# Fitting a helical minibinder to an HMA domain

An exposed isoleucine sits on a strand of the target, an HMA domain-containing protein from Actinomycetes, offering a branched hydrocarbon side chain among polar neighbours. An 84-residue minibinder lays its second and third helices across this face. Every structure described here, and every conclusion about binding, comes from computational prediction rather than measurement.

Target sequence: MAENIDRTTVLKVSGLTCSNCVRHVSEELEEVEGVKNVSVILNKGGVSDVMVVSDVHLDDQALADAVDEAGNYTLEAIERDE

Starting binder: SEEYEDEELAEIIRKMKRKMKEVAKNKELSKDEIIKAFMDIEEESAEELQRKFAENREKWEKNRSILTREVKRELNRFLREYDS

Structure prediction before any mutation:
């Protein structure tokens, strides 16, 4: 089984408004086990793209919990290649 | 499709892909450093896109989504090749 294949996951997140919001979301996501890198393309007033690179499959609940911990944001969707 | 409706988006993506290919060839960079560089290139490309479409929110949002998808495709390609 290819358990170590690196993955990219795009989170669609609303409610992000500034660099502090971006930093908080990035910090919480980086603490999820298996996450290597987080990049946020901020879209003020809309849905922002949060790209998460990992070396394992990331559980939907773990991602949702991280976003909730970062602040009052809404995880609208999780997009995977798999 | 690989054809983009917007020539300005197409140029941004072509430049982005060229930079990513150069980074991926750099033997002095680790896997993690290449991933970081790809993400930095994404941020630069998104900023250029935002400047070009600053006054057209619908077009900005559509083109940004296309950009995100292309970055994801390039990063996944790199990761598969690196681990093989």
């Amino acid at each position: 089984m290819a358990e170590n294949i690196d993955r990219t996951t795009v989170l669609k997140v609303s409610g992000l408004t500034c660099s502090n919001c971006v930093r908080h979301v990035s910090e919480e996501l980086e603490e999820v086990e298996g996450v290597k890198n987080v990049s946020v393309i901020l879209n003020k007033g809309g849905v922002s793209d949060v790209m998460v690179v990992s070396d394992v499959h990331l559980d939907d609940q773990a991602l949702a919990d991280a976003v909730d911990e970062a602040g009052n944001y809404t995880l609208e969707a999780i997009e995977r290649d798999e | 499709s690989e054809e983009y409706e917007d020539e300005e988006l197409a140029e941004i993506i072509r430049k982005m892909k060229r930079k990513m290919k150069e980074v991926a060839k750099n033997k002095e960079l680790s896997k993690d450093e290449i991933i970081k560089a790809f993400m930095d290139i994404e941020e630069e490309s998104a900023e250029e896109l935002q400047r070009k479409f600053a006054e057209n929110r619908e077009k900005w949002e559509k083109n940004r989504s296309i950009l995100t998808r292309e970055v994801k495709r390039e990063l996944n390609r790199f990761l598969r090749e690196y681990d093989s």

All mutations are in the binder. Each mutant is made from, and compared with, the template: the best design so far.

## Lysine 72 to alanine, aspartate 83 to glycine

Q: Binder Lys72 lies against target Thr8 and Val10 and forms a salt bridge with Asp81. Binder Asp83 sits near the like-charged target Asp6. What do alanine and glycine do here?

A: Predicted binding is weaker. Ala72 only grazes the target, and Gly83 makes no lasting contact. Losing lysine's packing and charge is a plausible cause, though glycine may also loosen the helix end.

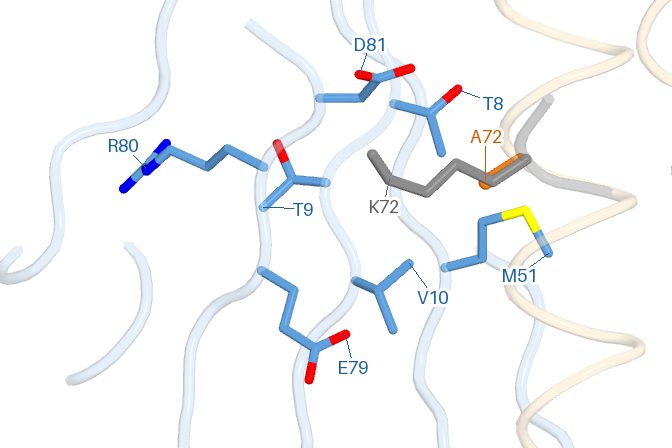
Lysine 72 (gray) to alanine (orange), with target residues including Thr8, Val10 and Asp81 in blue. Each close-up shows one of several predicted models, with close polar atoms joined by dashes; the discussion ignores those that don't recur across predictions.

## Arginine 57 to leucine, asparagine 76 to glutamate

Q: On helix 3, Arg57 hydrogen-bonds to the backbone of target Lys44, and Asn76 to target Thr8 and Asp81. What follows from replacing both?

A: Predicted affinity falls sharply. The binder cannot be placed reliably, so its new contacts are unknown. Leucine's side chain cannot hydrogen-bond and glutamate might repel target Asp81; either could be responsible.

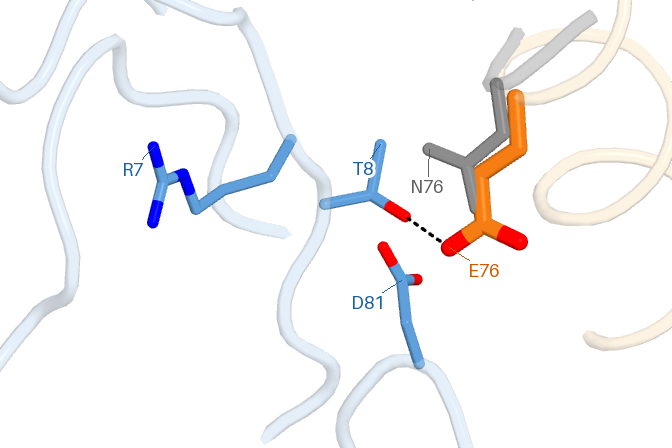
Asparagine 76 to glutamate, with target Arg7, Thr8 and Asp81.

## Arginine 64 to proline

Q: Binder Arg64 touches target Ile41 and Asn43, bonds to the Val47 backbone and pairs with Asp49. How does proline fare within helix 3?

A: Predicted binding is about the same, and the template stays. Pro64 merely brushes target Ile41 and Asp49, while contacts shift elsewhere. Since proline also tends to strain helices, arginine's many contacts may be worth less than they appear.

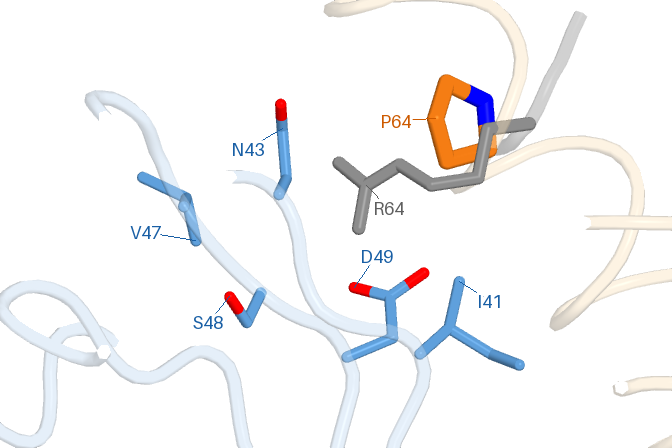
Arginine 64 to proline, with target Ile41, Asn43 and Asp49.

## Methionine 39 to asparagine

Q: Met39, on helix 2, rests against target Ser39 and Met51. What happens with a shorter, polar side chain?

A: The mutation is predicted to destabilize the complex severely. No dependable binding arrangement emerges, which suggests that methionine's flexible, nonpolar chain helps seat this helix on the strands.

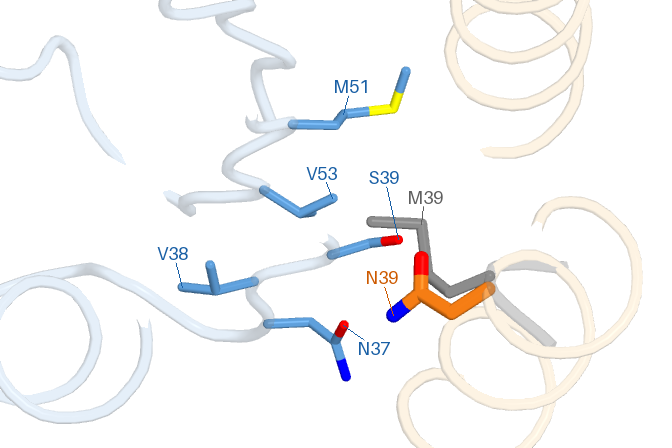
Methionine 39 to asparagine, overlaid on the template's pose, with target Asn37, Ser39 and Met51.

## Arginine 64 to glutamine

Q: Binder Arg64 spans target Ile41, Asn43, Val47 and Asp49. How does a neutral glutamine compare?

A: Predicted affinity rises, and this mutant becomes the template. Gln64 keeps only the packing against target Ile41. Elsewhere, binder Leu79 and Asp83 engage target Arg7, the latter through a salt bridge. A smaller, helix-friendly residue may let the whole helix settle more comfortably.

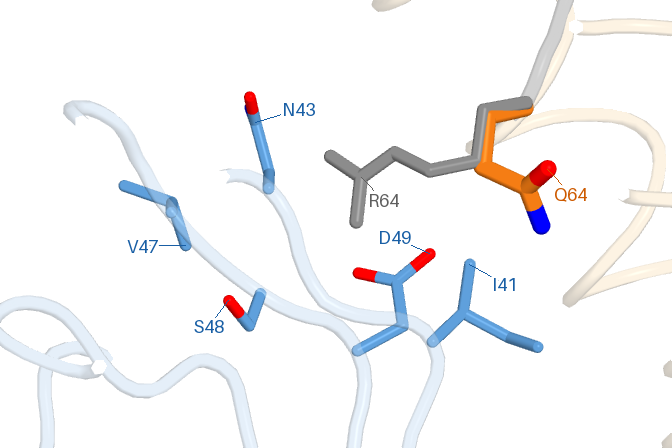
Arginine 64 to glutamine, with target Ile41, Asn43 and Asp49.

## Serine 65 to histidine

Q: Binder Ser65 scarcely reaches target Lys12 and Asp49. What does the longer histidine do?

A: Predicted affinity holds roughly level, so the template keeps serine. His65 hydrogen-bonds to both target residues, but exposed bonds like these may do little more than replace bonds to water.

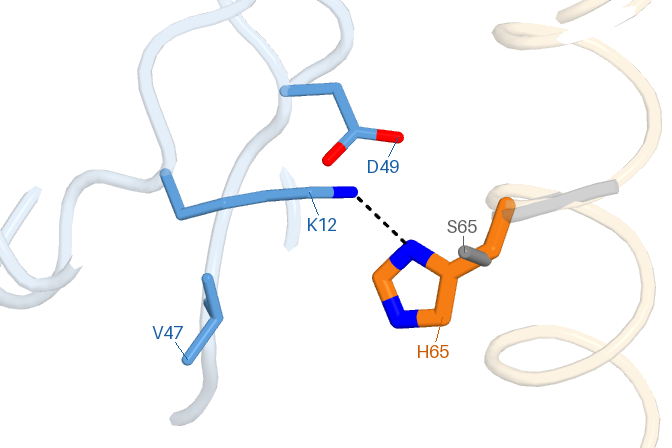
Serine 65 to histidine, with target Lys12, Val47 and Asp49.

## Glutamine 64 to histidine

Q: Binder Gln64 leans on target Ile41. What is the effect of a small polar ring?

A: The mutant's predicted binding is weaker. His64 touches target Asp49 as well as Ile41, so the contacts offer no clear explanation. A rigid ring may adapt less easily than glutamine.

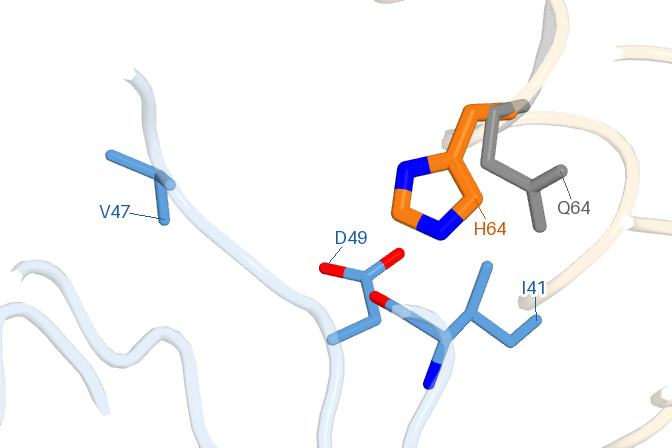
Glutamine 64 to histidine, with target Ile41, Val47 and Asp49.

## Glutamine 64 to phenylalanine

Q: Binder Gln64 has a hydrophobic partner in target Ile41. How does a hydrophobic ring fare?

A: Predicted binding is much weaker. Phe64 still meets target Ile41, but binder Ala46 loses that residue and binder Thr68 loses target Val10. The bulky ring probably disturbs the seating of both helices.

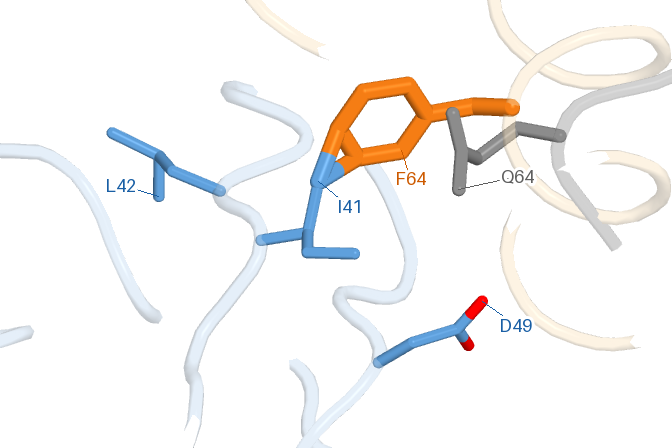
Glutamine 64 to phenylalanine, with target Ile41, Leu42 and Asp49.

## Leucine 75 to valine

Q: Binder Leu75 sits against target Thr8. Does shortening it to valine matter?

A: There is little change in predicted affinity, and leucine stays. Val75 touches target Thr8 and Val53, so either aliphatic side chain seems adequate.

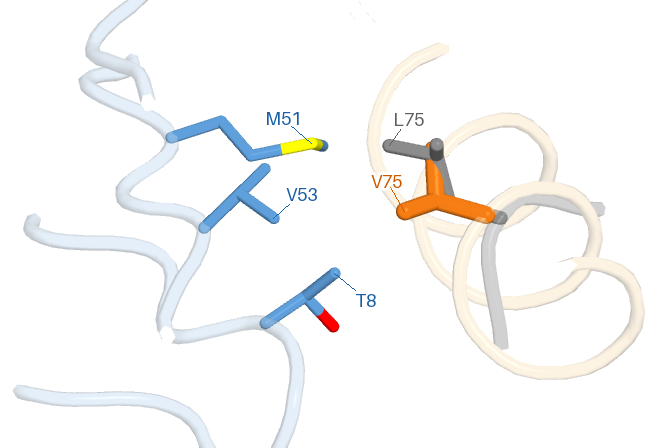
Leucine 75 to valine, with target Thr8, Met51 and Val53.

## Glutamate 42 to alanine

Q: Glu42, on helix 2, hydrogen-bonds to target Ser39 and lies along Ile41. What does trimming it to alanine do?

A: This is predicted to destabilize the complex. Ala42 loses the bond and hardly reaches target Ile41, and binder Ala46 loses its packing there too. Glutamate apparently supplies both a polar tip and a stem for packing.

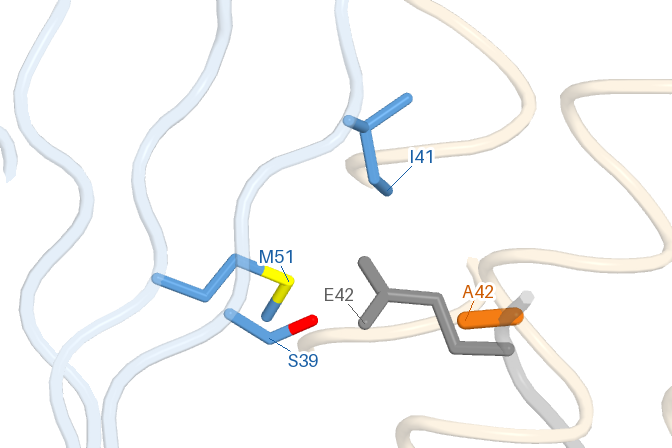
Glutamate 42 to alanine, with target Ser39, Ile41 and Met51.

## Glutamate 43 to glutamine, serine 65 to histidine

Q: Binder Glu43 has no consistent partner, and Ser65 only skims target Lys12 and Asp49. What do glutamine and histidine do together?

A: Predicted binding is stronger, and both mutations enter the template. Gln43 hydrogen-bonds to target Ser39 and the Val40 backbone, and His65 to target Lys12. Histidine alone makes little difference, so glutamine probably supplies the gain, perhaps with histidine's help. Unlike a carboxylate, its amide can donate hydrogen bonds as well as accept them.

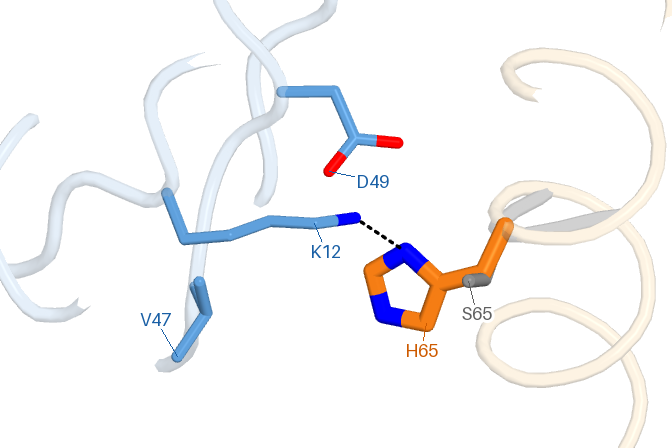
Serine 65 to histidine in the double mutant, with target Lys12, Val47 and Asp49.

## Methionine 39 to lysine

Q: Binder Met39 covers target Ser39 and Met51. How does lysine, similarly long but charged, compare?

A: Predicted affinity falls. Lys39 still touches target Ser39 and bonds to the Val38 backbone, but leaves Met51, while binder Gln43 loses its bond to target Ser39. Taken with the asparagine mutant, this suggests a preference for nonpolar character.

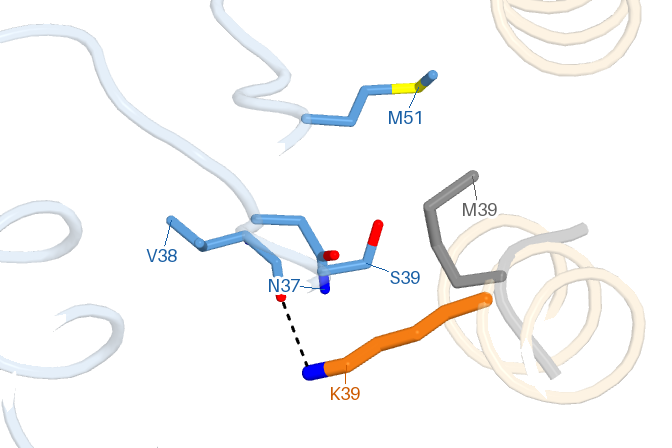
Methionine 39 to lysine, with target Val38, Ser39 and Met51.

## Threonine 68 to lysine, arginine 80 to methionine

Q: Binder Thr68 nestles against target Val10 and Asp49, hydrogen-bonding to the latter. Binder Arg80 has no regular contact. What happens when both change?

A: The pair is predicted to destabilize the complex greatly. Lys68 touches target Val10, Asp49 and Met51 without the hydrogen bond, and Met80 brushes target Ile5. Crowding by lysine seems the likelier cause, though neither mutation is tested alone.

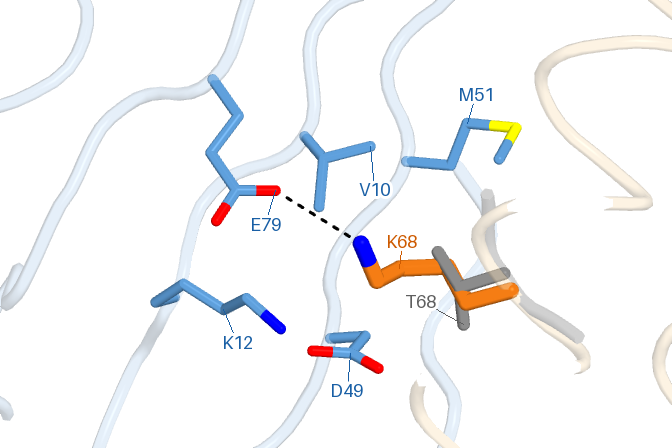
Threonine 68 to lysine, with target Val10, Asp49 and Met51.

## Glutamate 42 to glutamine, glutamate 61 to lysine

Q: Binder Glu42 contacts target Ser39 and Ile41, while binder Glu61 hydrogen-bonds to target Asn43. What does replacing both acids do?

A: The result is weaker predicted binding. Gln42 preserves its contacts, but Lys61 finds no stable partner, and binder Gln43, Arg57 and His65 each lose a hydrogen bond. This points toward position 61, although the charge at 42 could also matter.

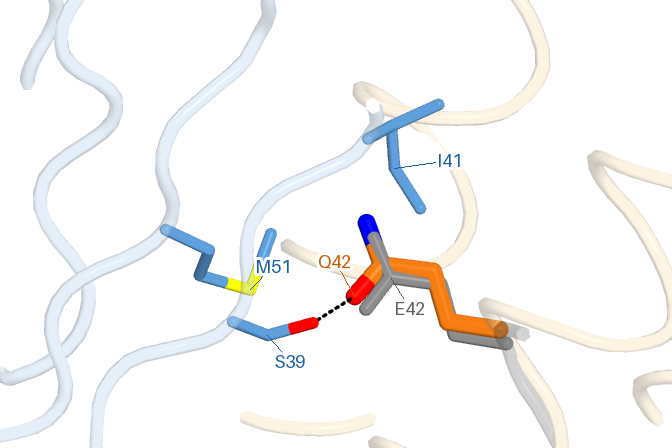
Glutamate 42 to glutamine, with target Ser39, Ile41 and Met51.

## Isoleucine 35 to tryptophan, arginine 57 to aspartate

Q: Binder Ile35 rests on target Asn37 and Val53, and binder Arg57 bonds to target Asn43 and the Lys44 backbone. How do tryptophan and aspartate fare?

A: Predicted affinity falls steeply. Trp35 lies against target Lys36, Val53 and Asp55, while Asp57 loses hold of the target loop. Aspartate is probably too short to reach it, and tryptophan's bulk may add to the cost.

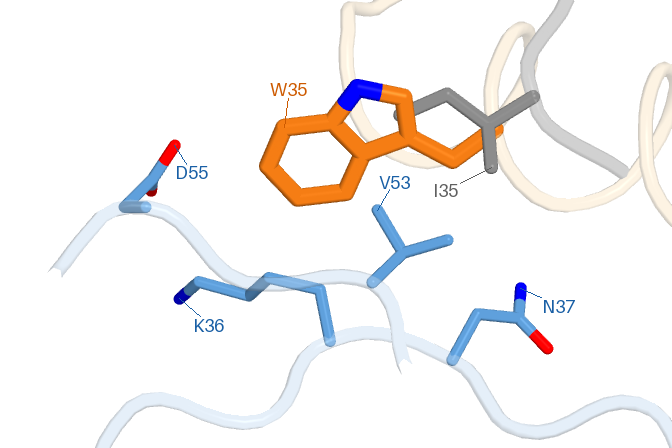
Isoleucine 35 to tryptophan, with target Lys36, Asn37, Val53 and Asp55.

## Glutamate 42 to alanine, alanine 46 to leucine

Q: Binder Glu42 and Ala46 both touch target Ile41, and Glu42 bonds to target Ser39. What if the bulk moves one helical turn along?

A: Binding is predicted to be weaker. Both new residues meet target Ile41, and Leu46 also reaches target Asn43, but binder positions 42 and 43 lose their bonds to target Ser39. Extra packing apparently does not repay that loss.

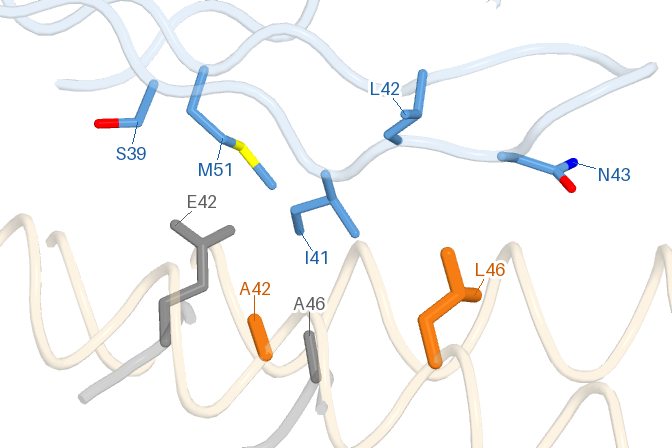
Glutamate 42 to alanine and alanine 46 to leucine, with target Ser39, Ile41 and Asn43.

## Asparagine 76 to aspartate

Q: Binder Asn76 hydrogen-bonds to target Asp6, Thr8 and Asp81. What does an acid of the same size do?

A: It is predicted to stabilize the complex, and joins the template. Asp76 keeps its bond and packing with target Thr8 but sits near the like-charged Asp81, so local contacts do not explain the gain. Shifts elsewhere may contribute: binder Lys31 trades target Asp55 for Asp6, and binder Met39 gains target Asn37.

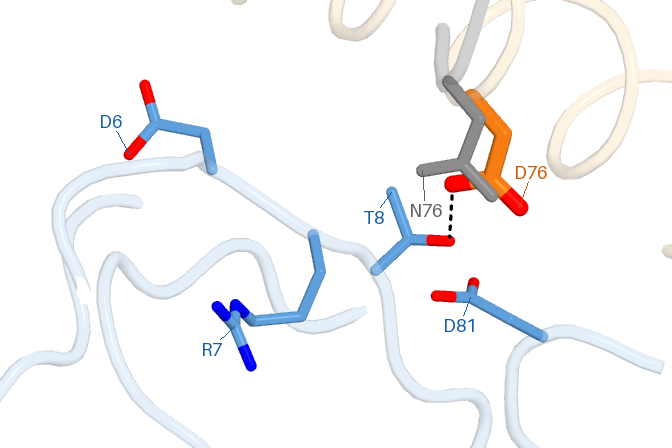
Asparagine 76 to aspartate, with target Asp6, Thr8 and Asp81.

## Glutamate 42 to aspartate, leucine 79 to tyrosine

Q: Binder Glu42 engages target Ser39 and Ile41, and binder Leu79 lies against target Asp6 and Arg7. What comes of a shorter acid and an aromatic ring?

A: Predicted affinity falls, and the template stays. Asp42 hardly reaches its partners, while Tyr79 touches target Arg7 and Val53. Lost reach at 42 would agree with the alanine mutants, but tyrosine may share the responsibility.

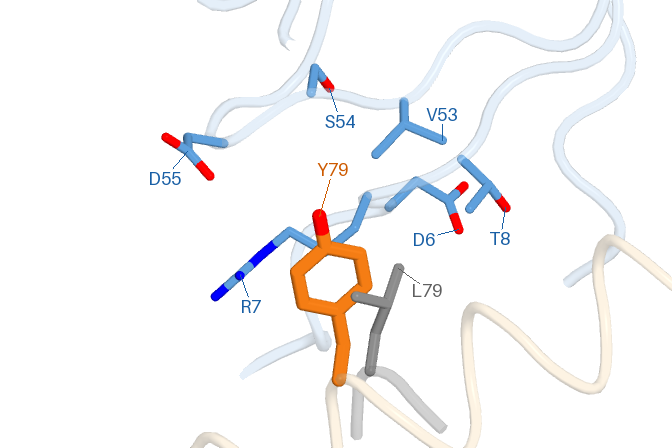
Leucine 79 to tyrosine, with target Asp6, Arg7 and Val53.

## What this target wants from a binder

The best design carries glutamate 43 to glutamine, arginine 64 to glutamine, serine 65 to histidine and asparagine 76 to aspartate. Its predicted binding is far stronger than the starting binder's, and its interface is modelled with confidence.

Final binder: SEEYEDEELAEIIRKMKRKMKEVAKNKELSKDEIIKAFMDIEQESAEELQRKFAENREKWEKNQHILTREVKRELDRFLREYDS

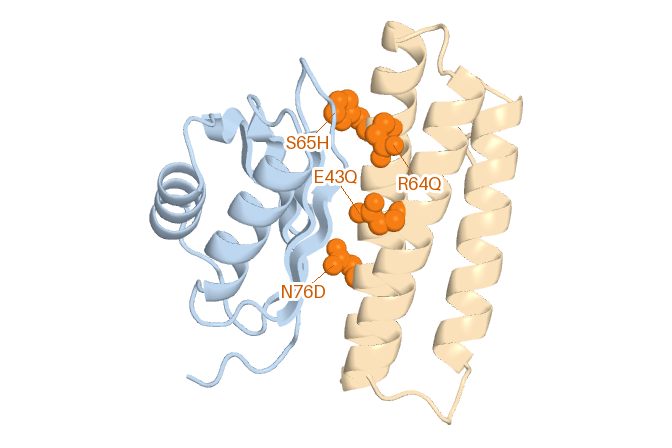
The final complex, with the target pale blue, the binder pale orange and the mutated side chains as orange spheres.

On binder helix 2, the predictions favor a flexible, nonpolar methionine at 39, a glutamate at 42 long enough to reach target Ser39 and Ile41, and probably an amide at 43 to bond with the strand's backbone.

On helix 3, they favor glutamine at 64 against target Ile41 and aspartate at 76 beside target Thr8. Paired mutations suggest, less firmly, keeping binder Arg57 and Glu61 at the target's Asn43 loop, a compact Thr68 against target Val10 and Asp49, and Lys72 opposite target Asp81. Binder position 65 tolerates serine or histidine, and 75 leucine or valine.

The predictions disfavor asparagine or lysine at binder position 39, short side chains at 42 and aromatic rings at 64. They also caution against judging a mutation by its own new contacts, since what it does to the seating of both helices appears to matter as well.